The site on the cobalamin B12-binding domain-containing protein from Actinomycetes posed a mixed chemical problem. Aromatic and aliphatic side chains shared a helix with both positive and negative charges, next to polar loops. A binder had to cover the greasy parts without leaving nearby charges buried and unpaired.

Target sequence: MTTFRDSDLDRPGEAPGSAGRVLVAKIGLDGHDVGAKYVARLLRDSGFEVVYLGIRQRVEAVVRAAIDENVDIVGLSILSGSHVALVERVCALLAEEDDDPPPVVVGGVIPPEDHQALKELGVRAIFNAGTSPEQMVDVMRRLVIDPDAVAAGEP

Starting antibody Fv: VH: QVQLQQSGPRLVRPSQTLSLTCAISGDSVTSDRNSWSWIRQSPSRGLEWLGRTFYALQWINDYAVSVKSRITVNPDTSRNQFTLQLNSVTPEDTALYYCARLADSEVAFDIWGQGTLVTVSS VL: QSALTQPASVSGSPGQSITISCTGTSSDDGILLLVSWYQQHPDKAPKVLLYEDDERASGVSSRFSGSKSGNTASLTISGLQAEDQADYHCSSLRSAGTVVFGGGTKLTVL

All structures and binding outcomes here came from computational prediction, and none was measured. Binder residues carry HC (heavy chain) or LC (light chain), numbered sequentially along each chain; unprefixed residues belong to the target. Each design was compared with the incumbent, the best so far.

## Design 1: HC F54Y

For the HC F54Y variant, binding was expected to be on par with the starting Fv's. Either ring rested against H32, and the added hydroxyl found no partner on the target. The mutation was not kept.

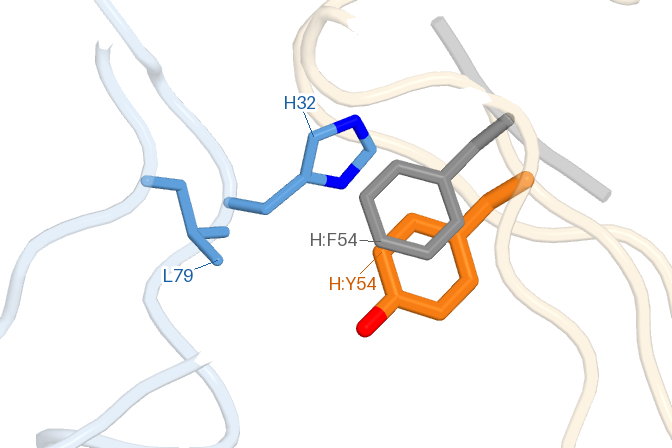
HC F54Y with H32 and L79, showing the old side chain in gray, the new in orange and target residues in blue. Here and below, any dashes link polar atoms that lie close in one sampled model; some don't hold up in repeat predictions, and the text doesn't count them.

## Design 2: LC R94L

Compared with the incumbent, the binder carrying LC R94L showed no change in predicted affinity. Arginine had only grazed Y38, whereas the leucine backbone hydrogen-bonded to it. LC D28 also came near the like-charged E134, possibly offsetting that bond. The incumbent stayed.

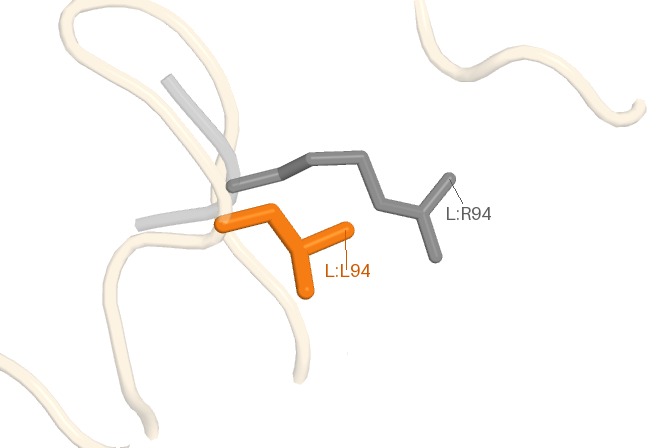
LC R94L, with no target residue near enough to be drawn.

## Design 3: LC E52Y

The binder was modified through LC E52Y, and its predicted affinity fell sharply. Glutamate had formed a salt bridge with K37, which a neutral, bulky tyrosine could not supply. That loss was a plausible cause, but the variant could not be placed reliably on the target, so its contacts were unknown. Glutamate was retained.

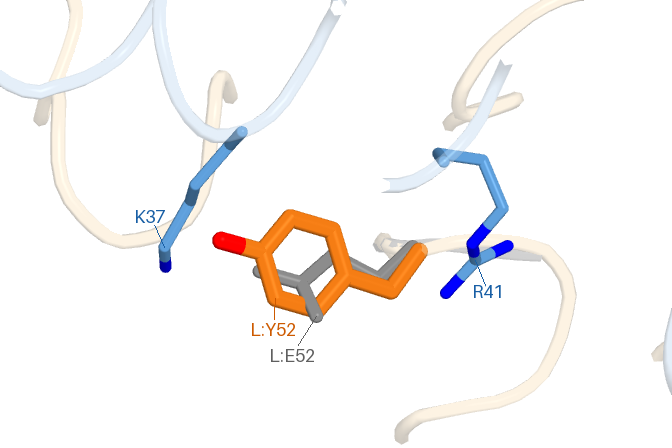
LC E52Y near K37 and R41, with the variant laid onto the earlier design's pose.

## Design 4: LC L93Y

For mutation LC L93Y, the predicted affinity flag was flat. Leucine had lain against Y38, and tyrosine reached V34 as well, while LC L34 lost touch with R41. The larger ring seemed to trade one contact for another and was not adopted.

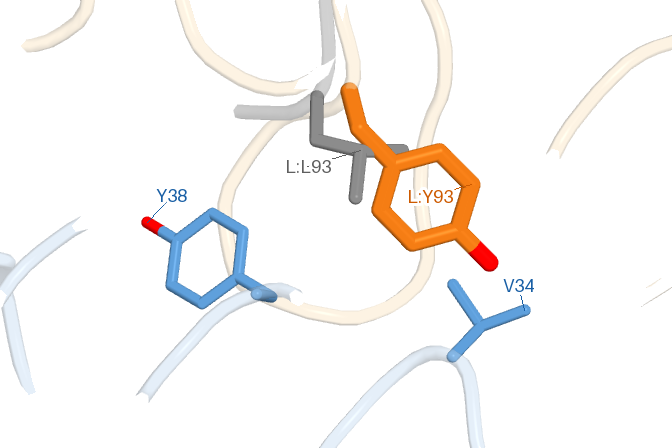
LC L93Y with V34 and Y38.

## Design 5: LC L33I

The verdict on LC L33I was improved binding in the prediction. Both isomers sat against Y38, R41 and L42 on the helix, and HC D104 lost its hydrogen bond to H32, so the contacts did not explain the gain. Branching closer to the backbone may have fitted this patch better. This design became the incumbent.

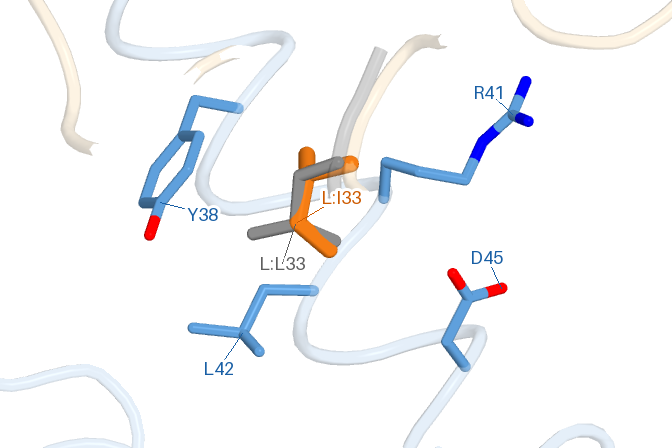
LC L33I with Y38, R41, L42 and D45.

## Design 6: LC D28G

The LC D28G form was predicted to grip the target more tightly. The CDR-L1 aspartate had made no lasting contact, whereas the glycine backbone hydrogen-bonded to E134. Removing a negative charge probably eased the loop's approach to that glutamate. Elsewhere, HC V107 met K37 and LC S95 met Y38, while LC R94 lost a backbone hydrogen bond to Y38. The mutation joined LC L33I in the incumbent.

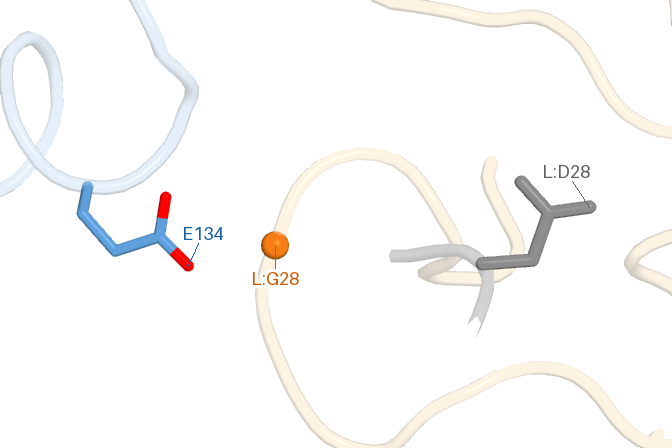
LC D28G near E134, with the old binder laid onto the new pose.

## Design 7: HC A56M/LC S95G

For the HC A56M/LC S95G variant, binding was expected to be weaker than the incumbent's. In CDR-H2, methionine kept alanine's contact with L79 and added D30 and H32. In CDR-L3, glycine gave up most of serine's contact with Y38. This design alone could not assign the loss to either mutation, and neither was kept.

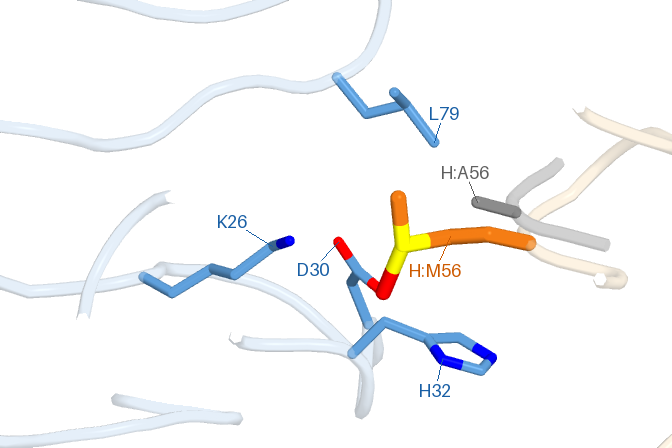
HC A56M with K26, D30, H32 and L79.

## Design 8: LC I33V

Relative to the incumbent, the binder carrying LC I33V showed no change in computed affinity. The shorter valine held Y38 and R41 but no longer reached L42. Neighbouring LC L34 picked up Y38, perhaps compensating. The incumbent kept isoleucine.

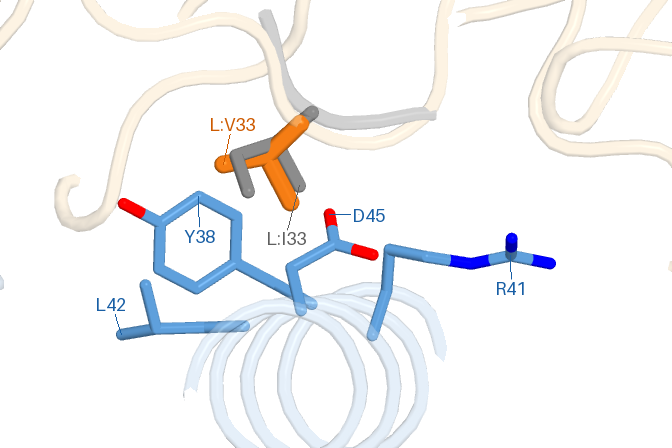
LC I33V with Y38, R41, L42 and D45.

## Design 9: LC S95R

With LC S95R introduced, modelled affinity held steady. Arginine preserved serine's contact with Y38 and hydrogen-bonded to the backbones of N128 and T131, while HC V107 slipped off K37. The cost of ordering a long, flexible side chain may have cancelled the new bonds. Serine stayed.

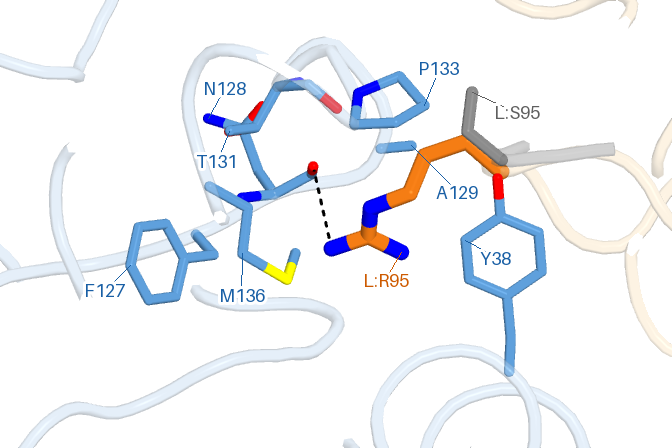
LC S95R with Y38, N128, T131 and neighbouring target residues.

## Design 10: LC S95F

Mutation LC S95F was flagged as flat for predicted affinity. Where serine had touched Y38, phenylalanine also spread over V39, F127, N128 and M136. The contacts did not explain why this broader, largely hydrophobic coverage brought no benefit. The incumbent stood.

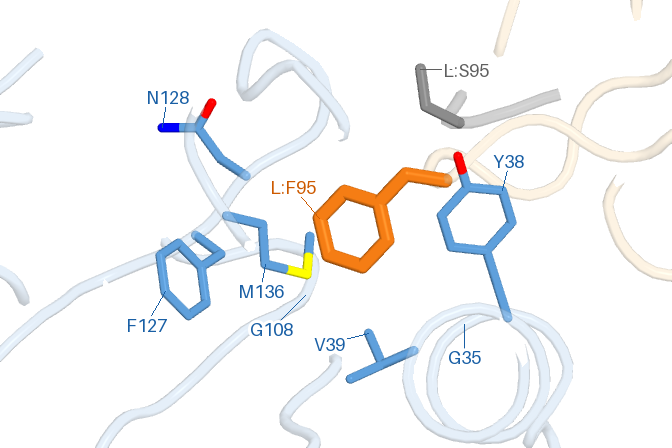
LC S95F among target residues including Y38, V39, F127, N128 and M136.

## Design 11: HC L57M/HC D104Y

The computed verdict on HC L57M/HC D104Y was unchanged binding. HC L57 had brushed S80, whereas methionine settled against L29. In CDR-H3, tyrosine still contacted H32 and V34, but exchanged aspartate's hydrogen bond to the D33 backbone for bonds to H32 and, through its own backbone, K37. It also removed a like charge beside D33.

In CDR-H1, HC D32 gained packing against R56 but lost backbone bonds to G31 and H32, and HC S31 lost its bond to H32. Gains and losses apparently balanced, and neither mutation was carried forward.

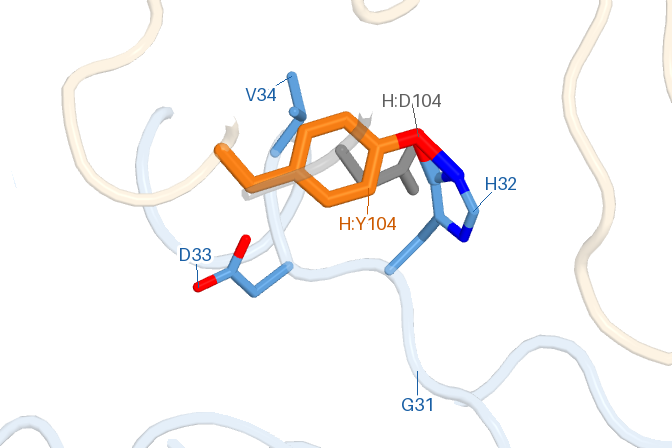
HC D104Y with G31, H32, D33 and V34.

## Design 12: HC D32T

The HC D32T form was modelled as gripping the target just as tightly. A hydrogen bond replaced the salt bridge to R56. Backbone bonding persisted with H32 but not G31, and HC V107 left K37. A neutral polar group thus seemed sufficient here, though the incumbent kept aspartate.

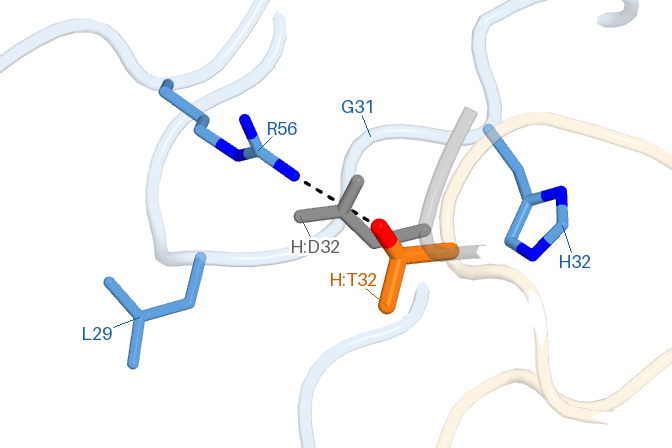
HC D32T with L29, G31, H32 and R56.

## Design 13: LC S95G

For LC S95G alone, expected binding matched the incumbent's. Glycine scarcely reached Y38, where serine had rested, and HC V107 lost contact with K37. This tolerance suggested that the loss in design 7 required HC A56M, perhaps because methionine crowded the loop around H32. Glycine was not adopted.

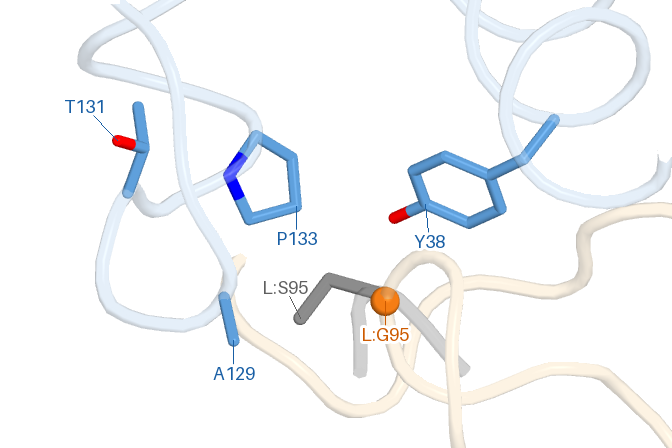
LC S95G with Y38, A129, T131 and P133.

## Design 14: HC F54Y/LC I33V

Compared with the incumbent, the binder carrying HC F54Y/LC I33V showed a gain in predicted affinity. Tyrosine lay against H32 as phenylalanine had, and valine kept Y38 and R41 while releasing L42. HC R33 gained a salt bridge to D33 and LC L34 reached Y38, although HC D32 lost its backbone bond to G31.

Each mutation had been neutral alone, HC F54Y on the starting Fv, so neither earned sole credit. Together they may have settled the Fv into a pose that allowed the new salt bridge. Both entered the incumbent.

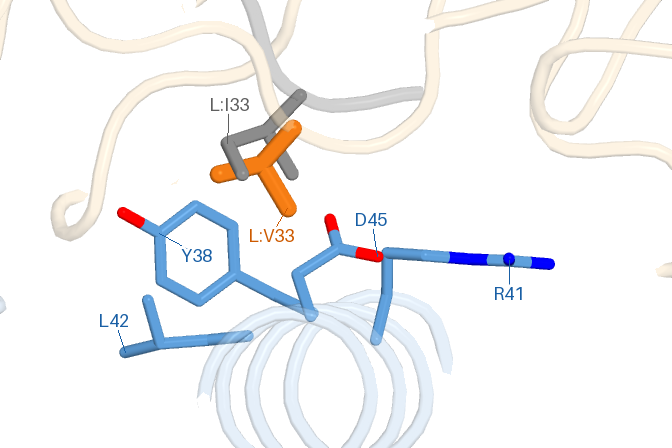
LC I33V in the double mutant, with Y38, R41, L42 and D45.

## Design 15: LC V33A

The binder was altered through LC V33A, and its predicted affinity dropped steeply. Alanine kept Y38 but lost R41, and HC R33 lost both its salt bridge to D33 and its hydrogen bond to the G31 backbone. A methyl group was probably too small to seat CDR-L1 on the helix, with effects reaching the heavy chain. Valine stayed.

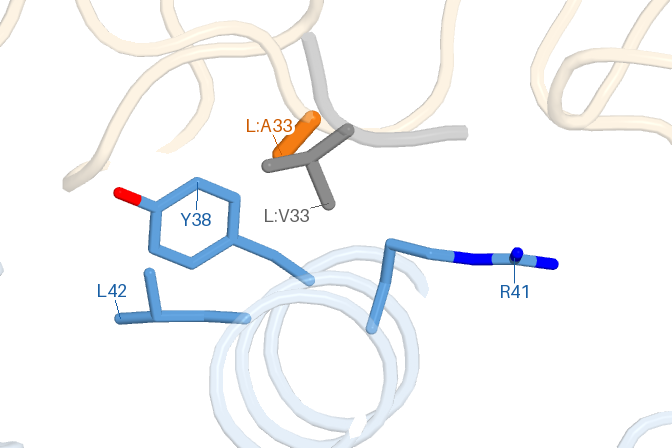
LC V33A with Y38, R41 and L42.

## Design 16: LC D53R

For mutation LC D53R, the predicted affinity flag pointed down. The CDR-L2 aspartate had bridged to R41 while lying near the like-charged D45. Arginine reversed this, bridging to D45 while pressing against the positive R41, and HC D32 gained a backbone hydrogen bond to H32. Pairing with R41 appeared more valuable, perhaps because LC K68 already served D45. Aspartate was retained.

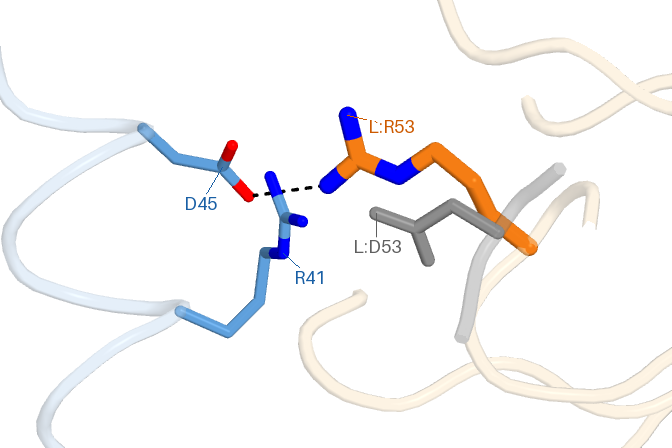
LC D53R with R41 and D45.

## What the predictions favored

Design 14 was the overall best, with far stronger predicted binding than the start. It carried HC F54Y, LC D28G and LC L33V, the last by way of isoleucine.

Final Fv: VH: QVQLQQSGPRLVRPSQTLSLTCAISGDSVTSDRNSWSWIRQSPSRGLEWLGRTYYALQWINDYAVSVKSRITVNPDTSRNQFTLQLNSVTPEDTALYYCARLADSEVAFDIWGQGTLVTVSS VL: QSALTQPASVSGSPGQSITISCTGTSSGDGILVLVSWYQQHPDKAPKVLLYEDDERASGVSSRFSGSKSGNTASLTISGLQAEDQADYHCSSLRSAGTVVFGGGTKLTVL

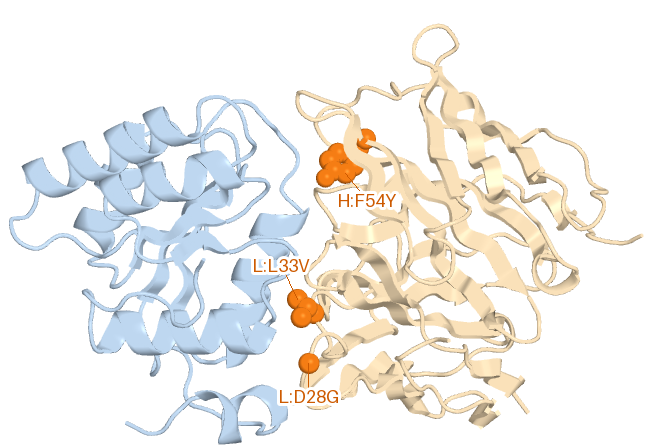
The whole final complex, with the target in pale blue, the binder in pale orange and side chains that differ from the start as orange spheres.

Along the target's helix, the predictions favored complementary charges around a compact hydrophobic core. LC E52 paired with K37, LC D53 with R41 and the unvaried LC K68 with D45. LC position 33 did best with a beta-branched valine or isoleucine against Y38 and R41, supported by LC L34 and LC L93. Near E134, glycine was preferred to aspartate at LC position 28.

The heavy chain held the loop around H32, with an aromatic ring at HC position 54, a polar or acidic partner for R56 at HC position 32, and HC R33 bridging to D33. Larger side chains at LC positions 93 and 95 added contacts without adding predicted affinity. The predictions argued against replacing the acids that faced K37 and R41, against shrinking LC position 33 to alanine and, less certainly, against extra bulk at HC position 56.